The target is a PepSY domain-containing protein from Geodermatophilus pulveris.

Target sequence: MQVGRDHALRIAREDALTAYRDLDAYDVTCEMQGEGWKIDYTPKDQRARGGGPHYVISGDSGDIVSKRYEQ

Starting antibody Fv, numbered sequentially along each chain: VH: QVQLQQSGAELVKPGASVKLSCTPSGFTYPIYQVQWVKQRPEQGLEWIGRIYLGIGFIKYDPKFQGKATITADTSSNTAYLQLSSLTSEDTAVYYCASKLSPLSQSIGFEYWGQGTTVTVSS VL: DIEMTQSPSSLGVSVGEKVTMSCKSSQNLLLKFNGKNALAWYQQKPGQSPKLLIYWASKRYSGVPDRFTGTGSGTDFTLTISSVKAEDLAVYYCQQVRPVPKTFGAGTKLELK

The predicted pose of the binder on its target:
Amino acid sequence: MQVGRDHALRIAREDALTAYRDLDAYDVTCEMQGEGWKIDYTPKDQRARGGGPHYVISGDSGDIVSKRYEQ
Amino acid sequence: QVQLQQSGAELVKPGASVKLSCTPSGFTYPIYQVQWVKQRPEQGLEWIGRIYLGIGFIKYDPKFQGKATITADTSSNTAYLQLSSLTSEDTAVYYCASKLSPLSQSIGFEYWGQGTTVTVSS
Amino acid sequence: DIEMTQSPSSLGVSVGEKVTMSCKSSQNLLLKFNGKNALAWYQQKPGQSPKLLIYWASKRYSGVPDRFTGTGSGTDFTLTISSVKAEDLAVYYCQQVRPVPKTFGAGTKLELK
């Protein structure tokens, strides 16, 4: 695996900042799933009207291979 | 509109160094990564390495480590490729390429610069 | 490193013919987490930069005509042009994008007779 957990989280954060103003409003999880880091931002406030961003980042290449915004 | 602008052609002597630049223009979103690709005359494409501009995360093909140094200036959104200890084998066109659309989820290189020709001659 | 082998190295065709070219990888490119192959195809016309044609082995990039079809899975991939046009004269490259280094094949040159 050529891309570690910390690098995957940094890649996801840089992308998320293009669409989300306040990432501190979210809890973040990062789990290896197959060849990819699955990263999910979940609102800390359960009453929030939307979700955070979701990513799969290749542990092999570091590419964002899947993402979904919930804004 | 969207363009990757590369620096001009270089004619250099063996043993010298050269620094090539790649500057995006016309983009509505920040670019994430710049890829560098070598193409020798009448030969195929070789991936050199990649940089994530915002975080400075760099990966090289091992055969270019020591030959190539990739850097960036985030204030100008410019990526650089420096080639050291030049030999005739470094004579090539060097492309920058980018994956700029976060919504496309493409795994390919969507945008390419025009290429910079480096000629190493004694 | 993953080696990418393209065949044939060159191919002479007439306008309107169907063309098939092969790309083989030394390692499996099928990703378990999404079931897609980490493979791209590019077209490079003389004097021009490469252009993305196909990604995920079979998905056409925006603006690519439907006469271009990518197929295959795992280690064996094919690019097909259903009816060649004069503007299709180019070198076609496959590229694996599973691990770094993101290696290219040596290319297949398409020439008109």

All structures and outcomes described here are computed predictions, and none is an experimental measurement.

## Round 1: VH Y32F/VL F33L

VH Y32 in CDR-H1 lies against target D15 and hydrogen-bonds to it. VL F33 in CDR-L1 covers target E35, G36, V56 and V65, with a backbone hydrogen bond to E35. With phenylalanine at VH 32 and leucine at VL 33, computed binding goes up, and both substitutions are carried forward.

VH F32 loses the hydrogen bond but touches target E14, D15 and T18. VL L33 loses the backbone bond, keeps the same patch and adds target S58. Elsewhere, VL N34 gains a hydrogen bond to the target V65 backbone, while VH Q33 and K99 lose their bonds to the target. Better packing may outweigh these losses, but neither substitution can be credited alone.

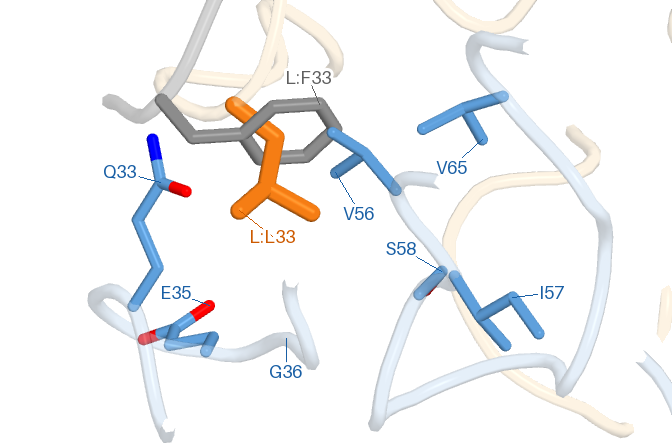
VL F33L, with the old side chain in gray, the new one in orange and target residues, including E35, G36, V56, S58 and V65, in blue. The close-ups each come from a single predicted structure, whose polar contacts are dashed; a bond that most other predictions lack is treated as absent in the text.

## Round 2: VH I55D

Aspartate replaces VH I55, a CDR-H2 residue resting on target helix residues R10 and E14. The variant ranks far worse than the best design so far and is dropped.

No reliable binding pose is predicted. Isoleucine probably covers the nonpolar stems of these two charged side chains, which aspartate would do poorly while also bringing a negative charge near target E14.

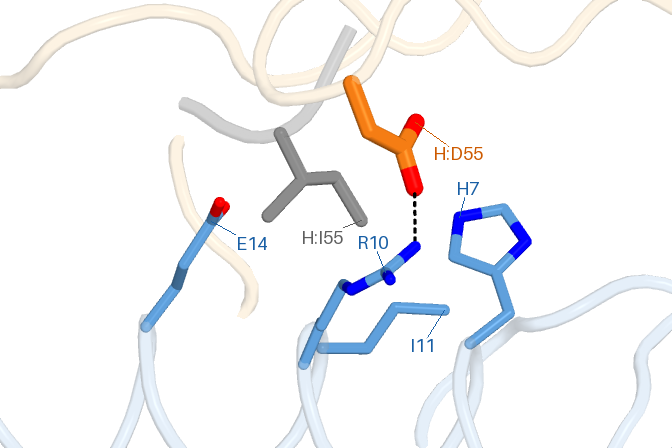
VH I55D beside target H7, R10, I11 and E14.

## Round 3: VH Y52L

VH Y52 in CDR-H2 contacts target I11 and hydrogen-bonds to the backbone of target G62. Changing it to leucine makes the modelled interaction much weaker, so tyrosine stays.

The variant cannot be placed on the target with confidence. Leucine has neither the ring nor the hydroxyl, and so probably cannot combine packing on the helix with a bond to the target loop.

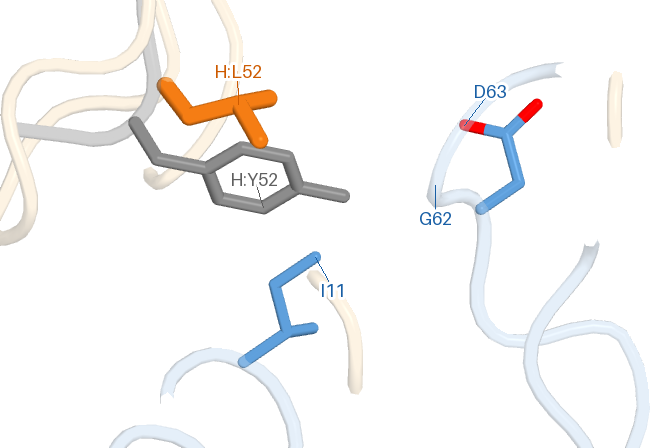
VH Y52L with target I11, G62 and D63.

## Round 4: VH S101Y

VH S101 in CDR-H3, which hydrogen-bonds to target D15 and K67, becomes tyrosine. This variant ranks better and becomes the best design so far.

The tyrosine keeps neither hydrogen bond and only grazes target D15. The contacts do not explain the gain.

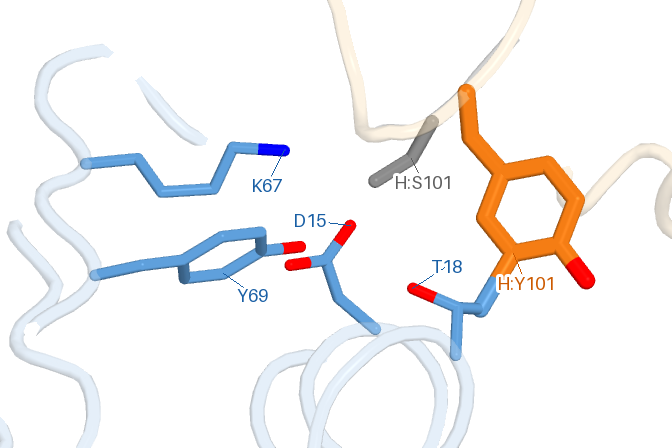
VH S101Y with target D15, T18, K67 and Y69.

## Round 5: VL V100L

VL V100 in CDR-L3 uses its backbone to hydrogen-bond to target Q2 and to the backbone of target D60. With leucine here, the modelled interaction gets stronger, and the substitution is kept.

VL L100 retains the bond to target Q2, loses the one to D60 and now packs against Q2 and S61. Separately, VH F32 loses contact with target D15. The extra carbon of leucine probably lets it reach loop surface that valine leaves uncovered.

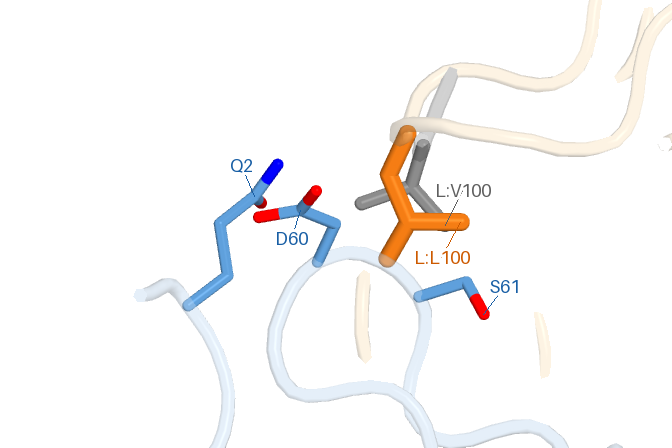
VL V100L with target Q2, D60 and S61.

## Round 6: VH S104T

Threonine replaces VH S104, a CDR-H3 residue in marginal contact with target K67. Computed binding is essentially unchanged, and serine is retained.

Threonine touches target K67 just as lightly, while neighbouring VH Q105 gains contact with target S66. The added methyl group appears to have little to pack against.

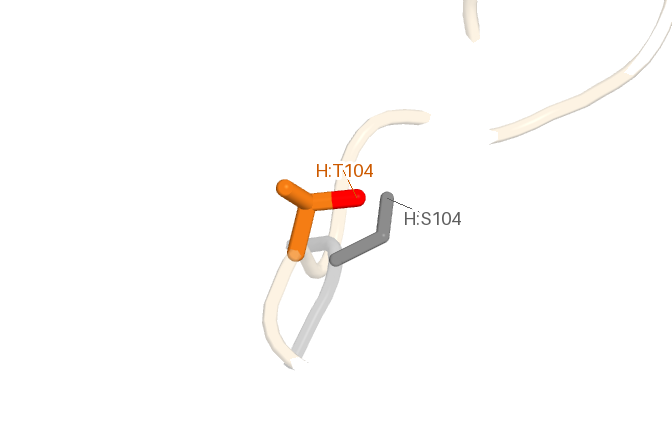
VH S104T, with no target residue close enough to be drawn.

## Round 7: VH Y29L

VH Y29 in CDR-H1, which leans on target T18, is changed to leucine. The variant ranks about level with the best design so far and is not adopted.

Leucine makes no stable target contact. In CDR-H3, VH P102 loses contact with target T18, and its backbone bond to target K67 passes to VH L103. The tyrosine contact seems to be either minor or offset by rearrangement.

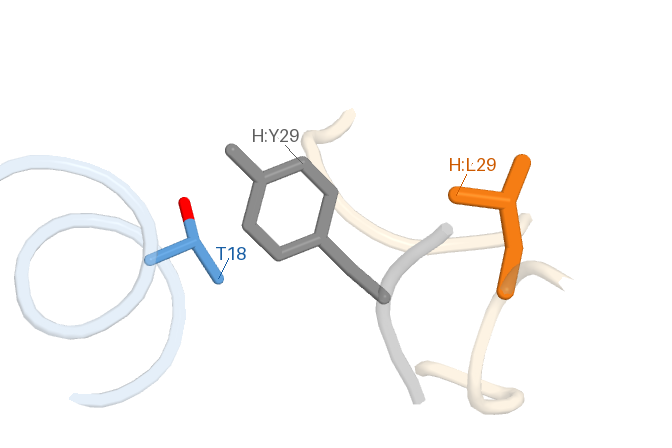
VH Y29L beside target T18.

## Round 8: VL W56V

VL W56 in CDR-L2 sits against target V65. When valine takes its place, computed binding goes down, and the substitution is discarded.

Valine has no lasting contact with the target. VL L31 also loses target V65, although VL N34 now packs there and VH K99 gains a salt bridge to target D63. The large indole ring probably spans a distance to this nonpolar strand residue that valine cannot.

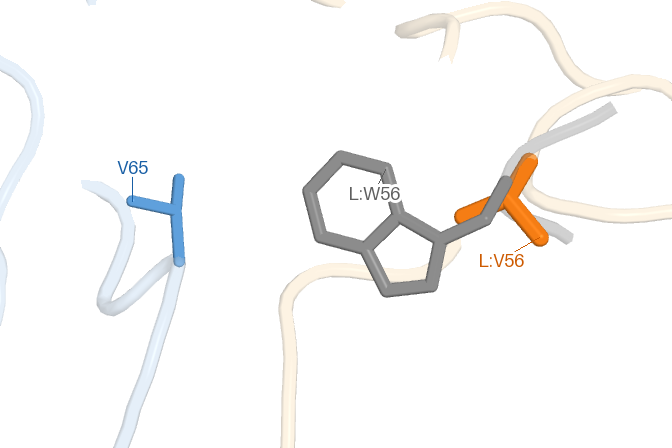
VL W56V beside target V65.

## Round 9: VH S104T/VL Y61H

Threonine again replaces VH S104, which brushes target K67, and histidine replaces VL Y61, a CDR-L2 residue without a stable target contact. The modelled interaction stays much the same, and neither substitution is kept.

Neither new residue engages the target consistently, which suggests that both side chains lie outside the main contact area.

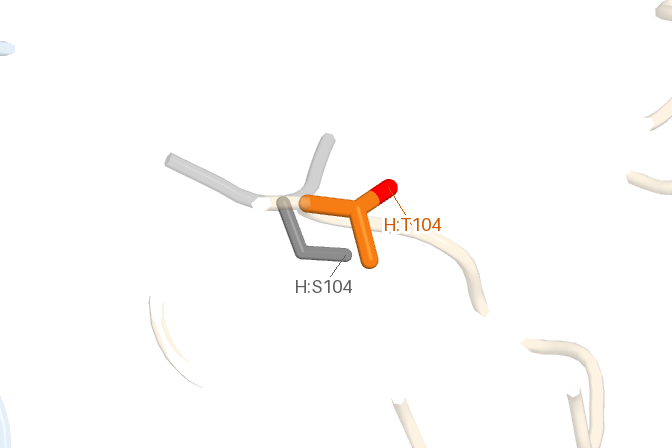
VH S104T, without any target residue near enough to show.

## Round 10: VH R50N

VH R50 in CDR-H2 forms a salt bridge with target D63 and a hydrogen bond to the backbone of target S61. Its asparagine variant ranks far worse, so arginine remains.

Asparagine loses both interactions, and the contacts of VH Y29 with target T18 and VH F57 with target I11 also disappear. VH K99 picks up a salt bridge to target D63 without rescuing the result. This acidic loop probably calls for both the charge and the reach of arginine.

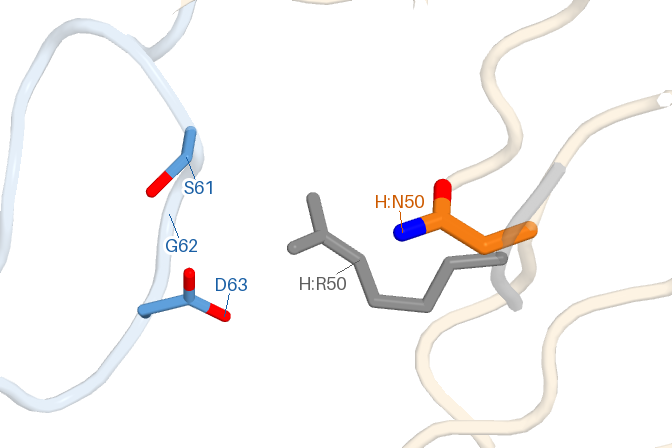
VH R50N with target S61, G62 and D63.

## Round 11: VH P102G

Glycine replaces VH P102, which touches target T18 and hydrogen-bonds through its backbone to target K67. Computed binding hardly moves, and proline is retained.

Glycine gives up the packing but makes backbone bonds to both target D15 and K67. The added bond may offset the loss of the rigid ring.

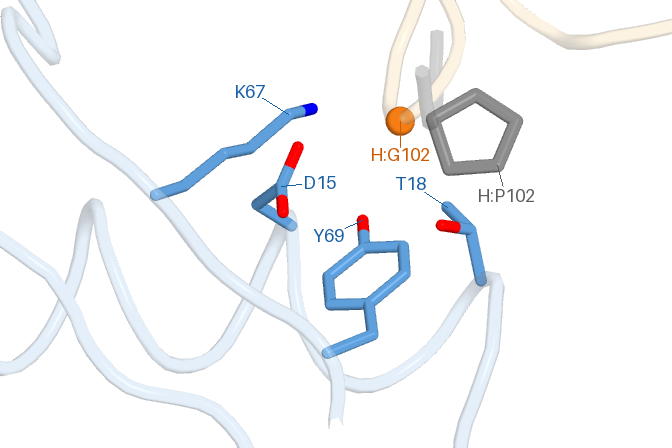
VH P102G with target D15, T18, K67 and Y69.

## Round 12: VH I55T

VH I55 lies on target R10 and E14 and, in the best design so far, also makes a backbone hydrogen bond to R10. With threonine, computed binding falls sharply, so isoleucine stays.

As with aspartate, no dependable pose emerges. Threonine is uncharged and branched like isoleucine, so charge repulsion cannot explain both results. The likelier shared cause is the loss of nonpolar bulk against the helix.

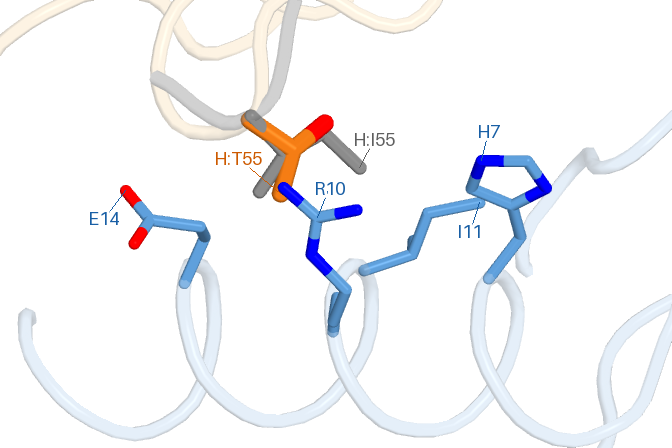
VH I55T, laid onto the earlier design's pose, with target H7, R10, I11 and E14.

## Round 13: VL N34V

VL N34 in CDR-L1, hydrogen-bonded to the backbone of target V65, becomes valine. The ranking is about the same, and the substitution is not carried forward.

Valine trades the bond for packing against target V56. Adjacent VL L33 loses target E35, S58 and V65, while VL L31 gains E35. These gains and losses may roughly cancel.

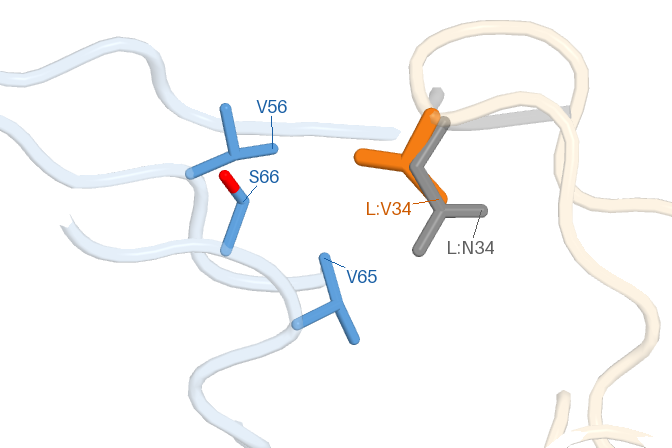
VL N34V with target V56, V65 and S66.

## Round 14: VL L33Y

Tyrosine replaces VL L33, which nestles among target Q33, E35, G36, V56, S58 and V65. The modelled interaction gets far weaker, and leucine is kept.

Of that patch, tyrosine touches only V65. Farther away, VH Y29 and P102 lose target T18, and VH K59 loses its packing against target Q2, suggesting a shifted pose. Because the starting phenylalanine does fit here, the likely difficulty is the added length and polarity of the hydroxyl on an already large ring.

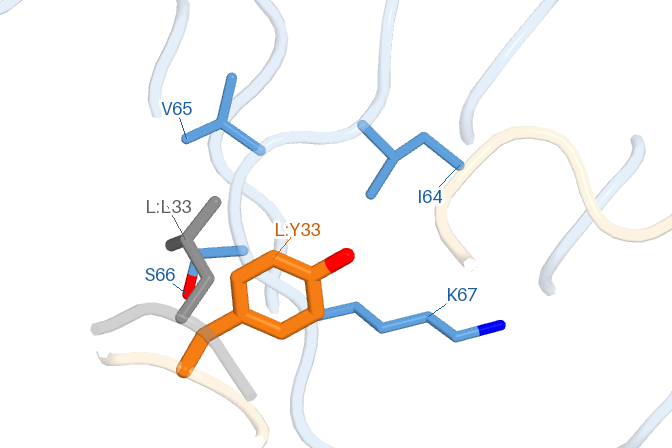
VL L33Y, with the old binder laid onto the new pose, near target I64, V65, S66 and K67.

## Round 15: VH F32L

VH F32, now in contact with target E14 and T18, is changed to leucine. Computed binding rises, making this the best design so far.

Leucine keeps target T18 and exchanges E14 for D15. A smaller aliphatic side chain may fit this helix face more comfortably than a flat ring, even without the starting tyrosine's hydrogen bond.

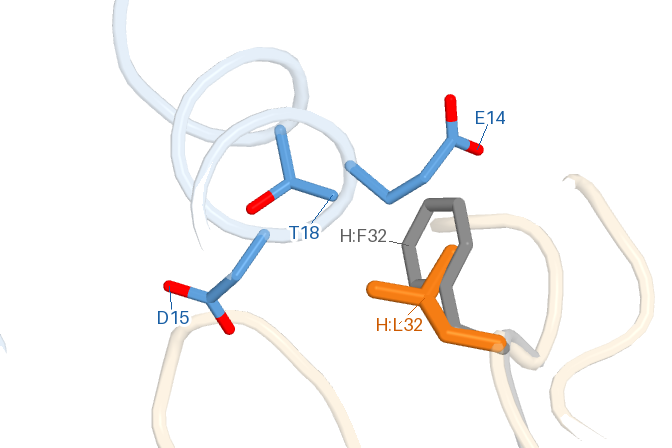
VH F32L with target E14, D15 and T18.

## Round 16: VL V97N

Asparagine replaces VL V97, a CDR-L3 residue that only skims target S61 and D63. There is no clear change in the modelled interaction, so valine stays.

Asparagine is equally peripheral and apparently finds no hydrogen-bond partner on the target. In CDR-H3, VH P102 loses target K67 and Y69, while VH L103 gains backbone bonds to target D15 and K67 and packing against I64, perhaps an even exchange.

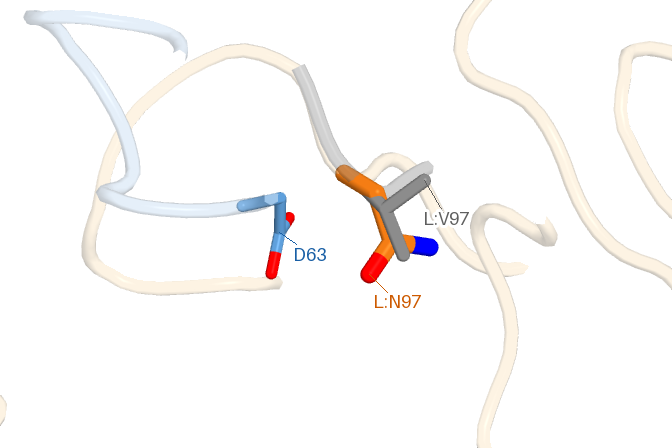
VL V97N beside target D63.

## Round 17: VH P102G

VH P102 now packs against target T18 and Y69 and makes backbone hydrogen bonds to target K67 and Y69. Glycine in this background again ranks about the same and is not adopted.

Only the backbone bond to target K67 survives. Both glycine variants keep this bond, which suggests that the proline ring itself contributes little.

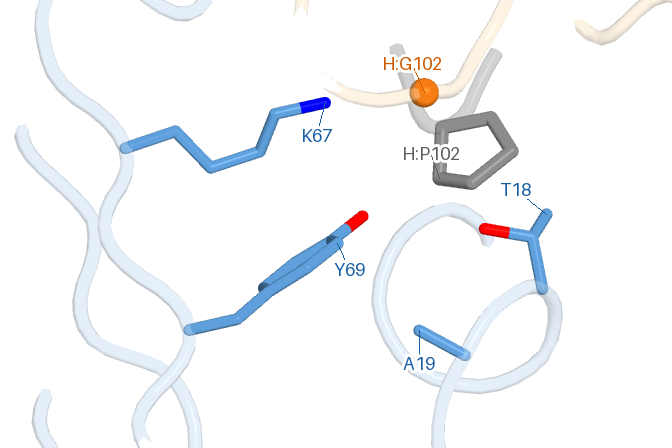
VH P102G with target T18, A19, K67 and Y69.

## The final design

The best design overall comes from round 15. It carries VH Y32L/S101Y and VL F33L/V100L, ranks far better than the starting antibody and has a confidently predicted interface.

Final sequence: VH: QVQLQQSGAELVKPGASVKLSCTPSGFTYPILQVQWVKQRPEQGLEWIGRIYLGIGFIKYDPKFQGKATITADTSSNTAYLQLSSLTSEDTAVYYCASKLYPLSQSIGFEYWGQGTTVTVSS VL: DIEMTQSPSSLGVSVGEKVTMSCKSSQNLLLKLNGKNALAWYQQKPGQSPKLLIYWASKRYSGVPDRFTGTGSGTDFTLTISSVKAEDLAVYYCQQVRPLPKTFGAGTKLELK

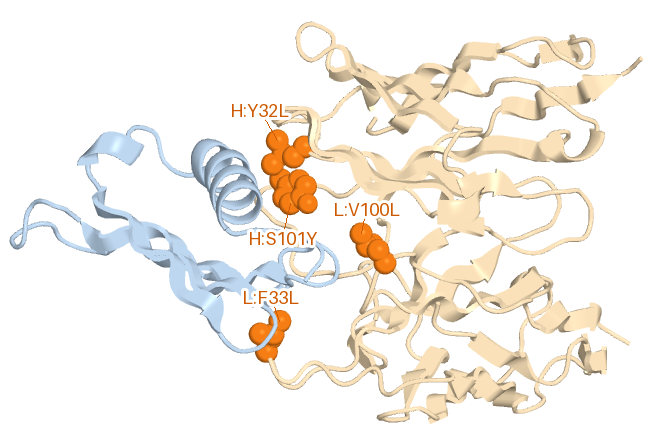
The whole final complex, with the target in pale blue, the binder in pale orange and the side chains that differ from the start as orange spheres.

## What this target wants from a binder

Along the target helix from H7 to T18, the predictions favor nonpolar packing, even against charged residues. They prefer isoleucine at VH 55, leucine at VH 32 and tyrosine at VH 52, which also bonds to the target G62 backbone. VH F57 covers target V3, H7 and I11, although no substitution tests it. At the target loop around S61 and D63, the predictions favor a long, positive arginine at VH 50 and leucine at VL 100, with the untested VL K102 supplying a second salt bridge. The strand patch around target V56 and V65 is best served by a compact nonpolar leucine at VL 33 and a large tryptophan at VL 56. Tyrosine is also favored over serine at VH 101, for no evident structural reason.

The predictions argue against small polar residues at VH 55, leucine at VH 52, a short neutral side chain at VH 50, tyrosine at VL 33 and a small side chain at VL 56. The substitutions tried at VH 29, 102 and 104 and at VL 34, 61 and 97 leave computed binding about where it is.